User: The target is a cupin type-1 domain-containing protein from Candidatus Magasanikbacteria: MEDEPFVTTYRFHKDDTKKTRVLESVRVGGVYITRMIIHPKAIVGNVYFKQTNMVFFAQVGQVHATFVQINGGQEKTFQLDPESGIIHIPPNVAFAIKNTQETDSVVVSFSDQPLHDRDDDVSYEVFTS

The starting minibinder is: DESREAADVVIRMFERSAEESPIREIIDLAEVLMAAFAPQGGPAGEEIQRRLQRYYEYYRRLQ

Modelled complex:
Amino acid sequence: MEDEPFVTTYRFHKDDTKKTRVLESVRVGGVYITRMIIHPKAIVGNVYFKQTNMVFFAQVGQVHATFVQINGGQEKTFQLDPESGIIHIPPNVAFAIKNTQETDSVVVSFSDQPLHDRDDDVSYEVFTS
Amino acid sequence: DESREAADVVIRMFERSAEESPIREIIDLAEVLMAAFAPQGGPAGEEIQRRLQRYYEYYRRLQ
Repeated sequence: MEDEPFVTTYRFHKDDTKKTRVLESVRVGGVYITRMIIHPKAIVGNVYFKQTNMVFFAQVGQVHATFVQINGGQEKTFQLDPESGIIHIPPNVAFAIKNTQETDSVVVSFSDQPLHDRDDDVSYEVFTS
Repeated sequence: DESREAADVVIRMFERSAEESPIREIIDLAEVLMAAFAPQGGPAGEEIQRRLQRYYEYYRRLQ
């Protein structure tokens, strides 16, 4: 009774409204998983979250990720690839992730709130050019 | 190092989710996180795998 495992399907919600990237998201339990397909030379992000924690890693290709601490002025840029490990972005740290390659890069992220939450997202221009 | 901090964040996300979600979804979450981080995380991925495997086994017995 009820202890025979089987598959559960979790469907991605696709956001391809911008030509520069495709975001595919799904919620499993209380964790929001977003796969970010970033087209050549494109940037995702330019935001910070007021209350959301996010962890991410590069799955395919390389990206340059720049982080800016809103309240402290710290700024750092990392070149990330699939062997670079996991990055934690806490609240009030702005970020932008740029695909510097001529092919798609893929980043996978995990957050404790939806990444399209109007009440939590604050636009912040990390990359000016 | 900072990889250990990131692993702790992932585990805390799981633990908070386990307080609020149906057991079936928590089992699925553990599997998704273990699969996602094992090949990518090096030492952090291994730590995530180890800690979540224990939770996975626990919740599987409850279901």

Where does it sit?

Reply: Its first two helices cover a largely hydrophobic patch formed by target strand residues V28, V31, V55, F57, H88 and F110 and loop residue I86. Hydrogen bonds reach target Y10 and the G30 backbone. All structures and outcomes here are computed, not measured.

User: What does V9A+E20R do?

Reply: In helix 1, binder V9 rests against target V55 and H88, while E20 has no lasting contact. The design is predicted to bind better and becomes the parent for further substitutions. A9 keeps target H88, R20 stays free, and binder M13 and F37 gain target M54 and V55, respectively. Alanine may let the helix settle closer, but neither substitution is isolated.

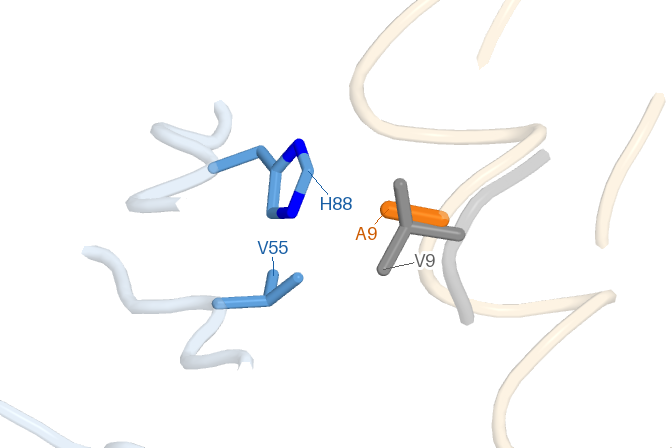
V9A beside target V55 and H88, with the old side chain gray, the new one orange and target residues blue. These views use one predicted model apiece and draw its polar contacts as dashes; only those that persist from model to model count as bonds in the text.

User: And A6I?

Reply: Binder A6, in helix 1, contacts target I86. Predicted affinity falls, so the parent stays. Isoleucine meets the same residue, and the contacts leave the drop unexplained.

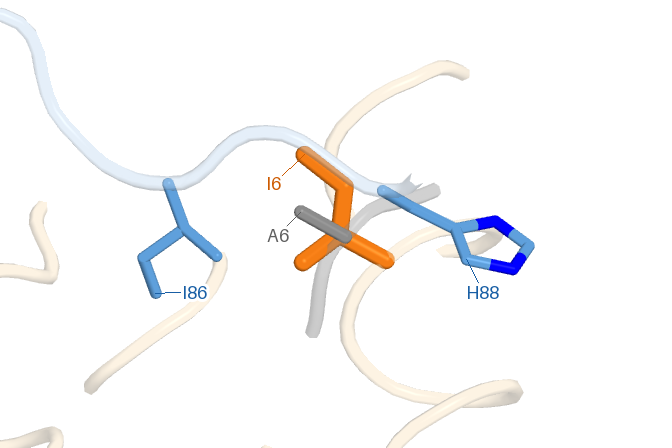
A6I with target I86 and H88.

User: What about L33F?

Reply: Binder L33, in helix 2, lies against target F110. This design ranks lower. F33 keeps that contact and adds target V31; binder M13 trades target M54 for V31, and A36 gains target F57. The rigid ring may fit awkwardly despite its reach.

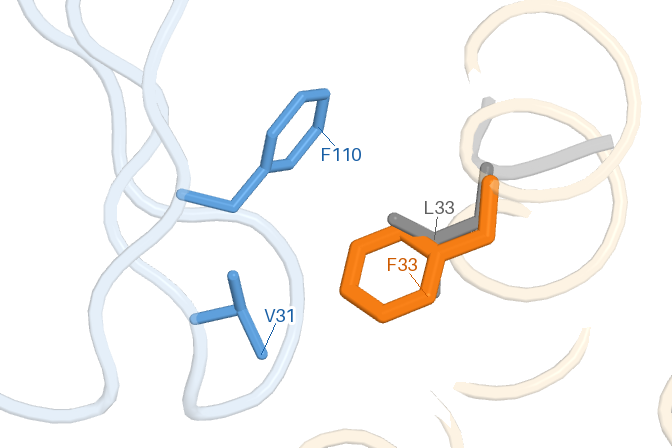
L33F with target V31 and F110.

User: And L33M?

Reply: It replaces the same leucine on target F110. Predicted affinity rises, and M33 is carried forward. The contacts change as with phenylalanine, but binder V32 also meets target F110. Flexible methionine probably suits this hydrophobic space better than a ring.

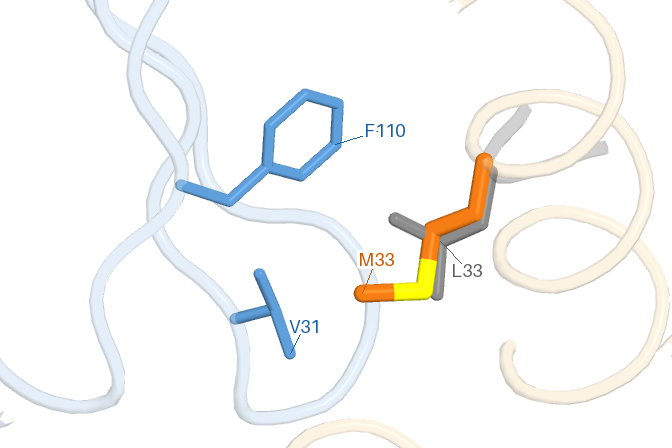
L33M with target V31 and F110.

User: How does E5L+A44D fare?

Reply: Binder E5, in helix 1, hydrogen-bonds to target H88, and A44, in helix 3, grazes target I86. The pair is predicted to bind worse. L5 only brushes H88, while D44 remains marginal. The lost hydrogen bond or a charge near hydrophobic I86 could be responsible.

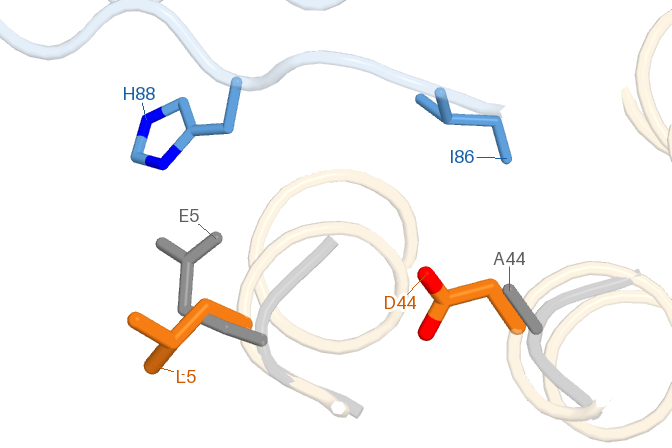
E5L+A44D with target I86 and H88.

User: What about A9F+S21M?

Reply: Binder A9 touches target H88, and loop residue S21 hydrogen-bonds to the target G30 backbone. The design ranks far lower, with no reliable placement on the target. Phenylalanine may crowd the interface, and methionine lacks serine's hydroxyl; either could matter.

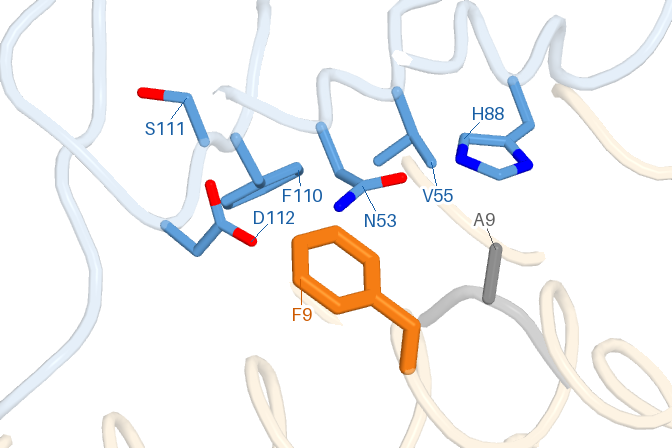
A9F amid target N53, V55, H88 and F110.

User: And A9G+R24F?

Reply: Binder A9 sits on target H88, while R24, in helix 2, hydrogen-bonds to target T8. Predicted affinity falls sharply. G9 only skims target V55 and H88, as F24 does target T8 and Y10. Binder S17 and S21 gain hydrogen bonds to the target G29 backbone, but E5 and M33 lose packing against target H88 and V31, respectively. Glycine may loosen the helix, and phenylalanine cannot replace arginine's bond.

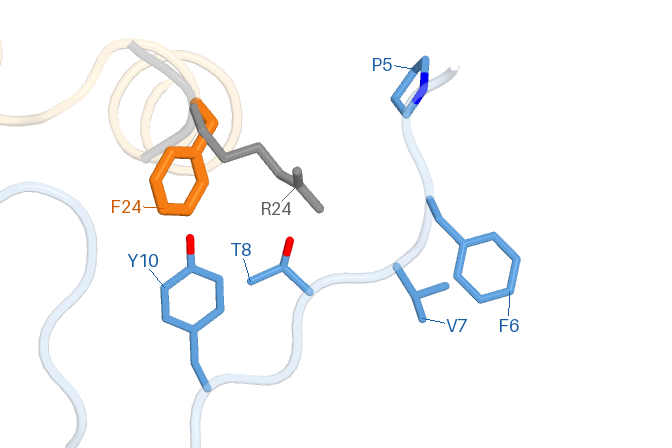
R24F near target F6, T8 and Y10.

User: What does R24F+F37Y do?

Reply: Binder R24 bonds to target T8, and F37, in helix 2, nestles among target V55, F57, I86 and F110. The design is predicted to bind far worse, and its pose is uncertain. Burying a hydroxyl among hydrophobic residues may add to the cost of losing arginine.

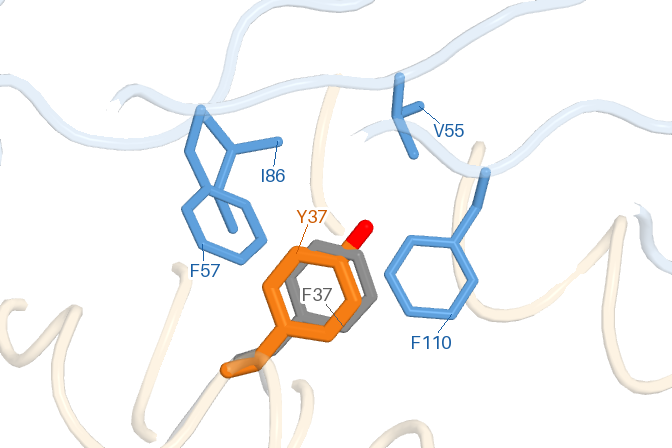
F37Y among target V55, F57, I86 and F110.

User: And Y55L?

Reply: Binder Y55, in helix 3, makes no consistent target contact. The design ranks lower. Leucine makes none either, yet binder E25 loses target G29 and M33 loses target V31. The effect may pass indirectly through the binder's fold.

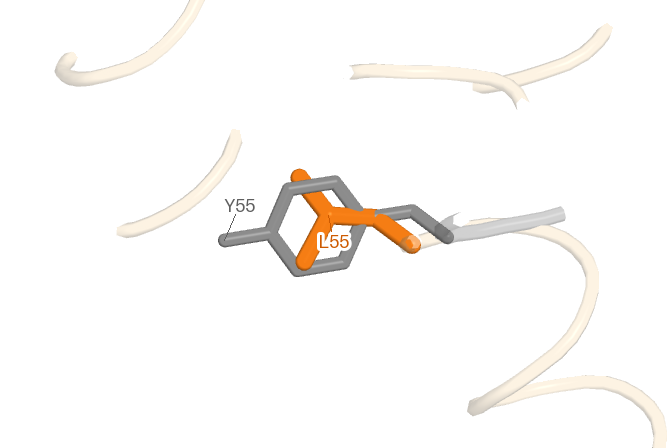
Y55L, with no target residue close enough to draw.

User: How about A6K+M33N?

Reply: Binder A6 meets target I86, and M33 spans target V31 and F110. Predicted affinity falls steeply, and no dependable pose emerges. Both substitutions bring polar groups to hydrophobic contacts, a likely penalty that cannot be apportioned between them.

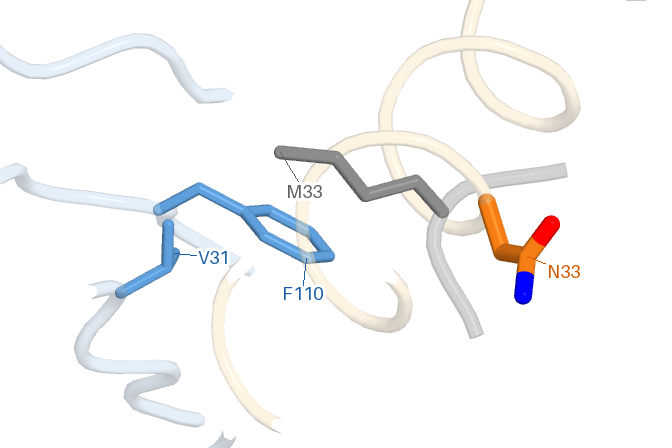
M33N, laid onto the parent's pose, with target V31 and F110.

User: And L29V?

Reply: Binder L29, in helix 2, leans on target V28 and V31. The design ranks far lower. Valine retains both partners, though binder M33 loses V31. Being shorter and beta-branched, it may fill the space less well and weaken the helix; the contacts alone hardly explain so large a drop.

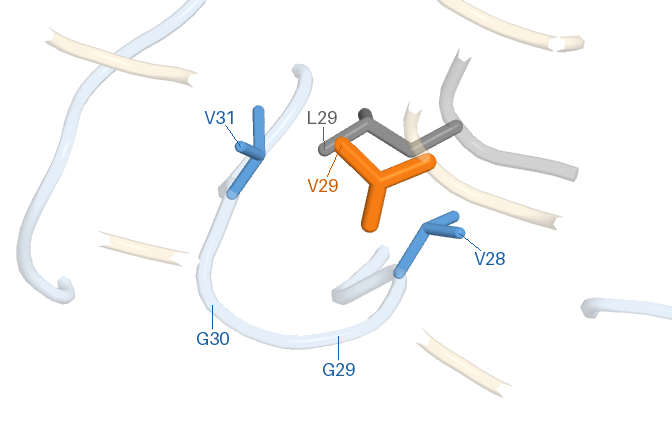
L29V with target V28, G29, G30 and V31.

User: What about M13L+R24Q?

Reply: Binder M13, in helix 1, reaches target V31, N53, F110 and S111, while R24 bonds to target T8. The pair is predicted to bind much worse. L13 exchanges target V31 for V55 and D112, and Q24 has no stable partner. Binder S21 gains packing on target G29, but E25, V32 and M33 lose contacts. Branched leucine may shift the fit, or the missing arginine bond may dominate.

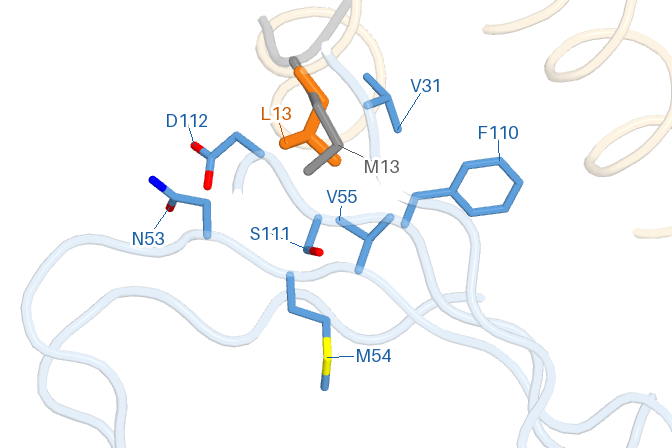
M13L among target V31, N53, V55, F110, S111 and D112.

User: And Q40M?

Reply: Binder loop residue Q40 lies against target F57 and I86. The design ranks far lower and cannot be placed with confidence. Methionine would seem to suit those neighbors, so perhaps glutamine's amide supports the loop's shape.

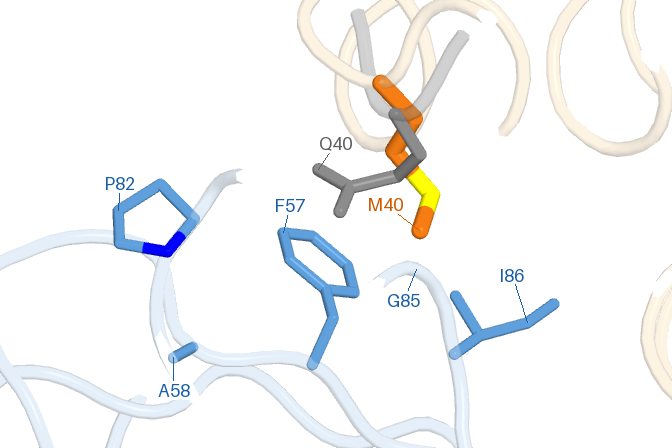
Q40M near target F57, P82, G85 and I86.

User: What does A44I do?

Reply: Binder A44 only grazes target I86. Predicted affinity falls. I44 holds no target contact, binder Q40 gains packing and a backbone hydrogen bond at target G85, and M33 loses target V31. The added bulk may nudge the binder without engaging the target itself.

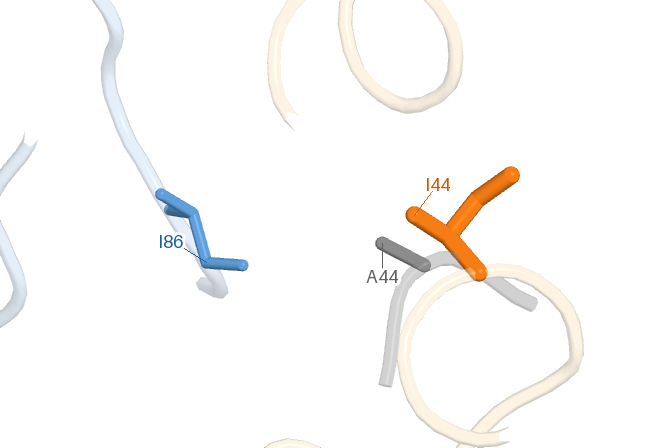
A44I with target I86.

User: And A6I+G41P?

Reply: Binder A6 touches target I86, while loop residue G41 has no regular partner. The design is predicted to bind better and becomes the parent. I6 keeps I86, and P41 reaches target E83, although binder M33 loses target V31. Since A6I alone ranks lower on an earlier parent, proline is the likelier contributor, perhaps by stiffening the loop as well as adding contact.

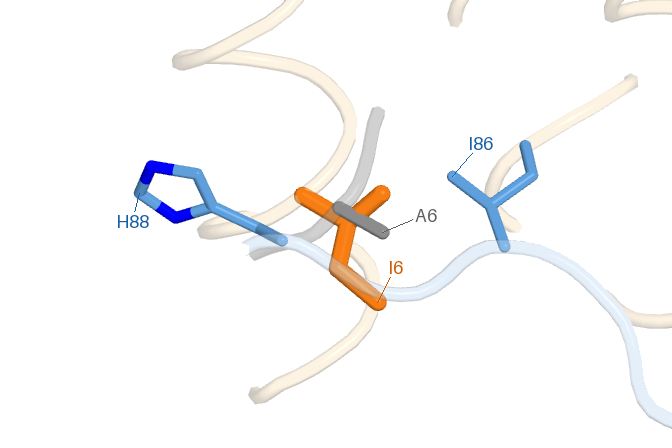
A6I beside target I86 and H88.

User: How does A9L fare?

Reply: Binder A9 still rests on target H88. Predicted affinity falls sharply, leaving no trustworthy pose. Together with the phenylalanine design, this suggests there is too little room for a large side chain.

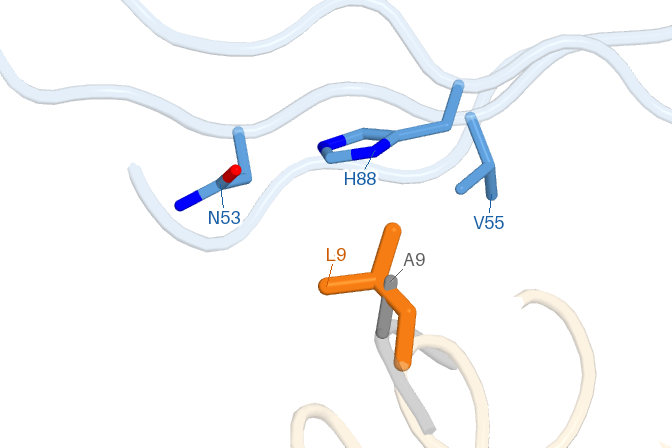
A9L with target N53, V55 and H88.

User: And V32I?

Reply: Binder V32, in helix 2, contacts target F110. The design ranks higher, and I32 is kept. It bridges target V28 and F110, while binder P41 gains target G85. The extra carbon probably fills a hydrophobic gap.

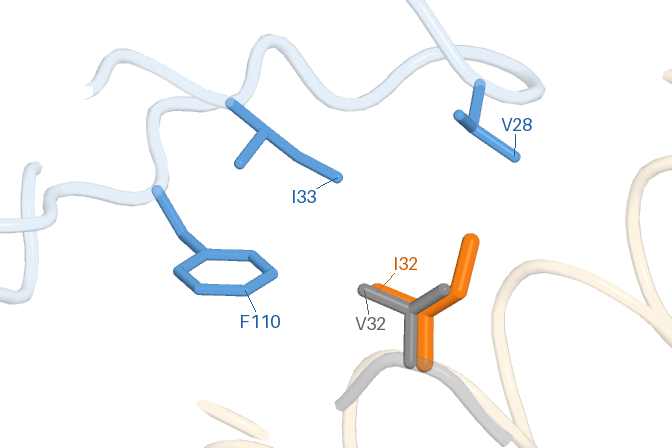
V32I with target V28, I33 and F110.

User: Which design is best overall?

Reply: The one carrying A6I+V9A+E20R+V32I+L33M+G41P, which has a confidently modelled interface and is predicted to bind far better than the start: DESREIADAVIRMFERSAERSPIREIIDLAEIMMAAFAPQPGPAGEEIQRRLQRYYEYYRRLQ

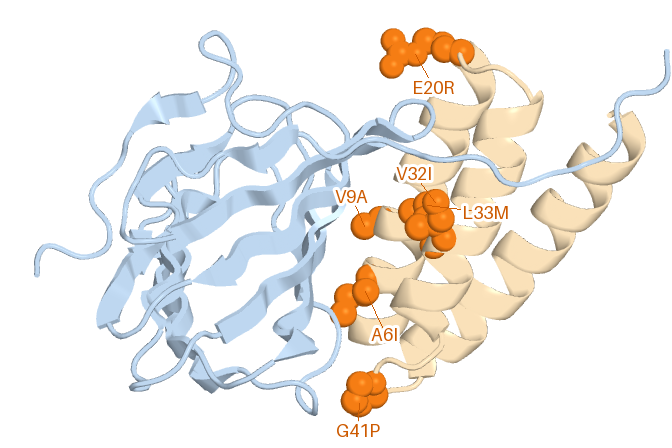
The final complex, with the target pale blue, the binder pale orange and substituted side chains as orange spheres.

User: What does this target want from a binder?

Reply: The predictions favor a closely fitted hydrophobic core. On the binder, that means phenylalanine at 37 among target V55, F57, I86 and F110, flexible methionines at 13 and 33 against target F110, and leucine at 29 and isoleucine at 32 over target V28. Binder position 9 does best as a small alanine, and the loop with glutamine at 40 and proline at 41.

Around that core, they favor polar links: binder E5 to target H88, R24 to target T8, D28 to target Y10, and S17, S21 and E25 to the target G29–G30 backbone. The final model also has a salt bridge from binder R16 to target D112.

They disfavor bulk at binder position 9, phenylalanine at 33, valine at 29, methionine at 40, isoleucine at 44 and leucine at 55. Designs that add polar groups to the core, put glycine at 9 or remove the surrounding hydrogen bonds also rank lower, though that evidence comes from paired substitutions.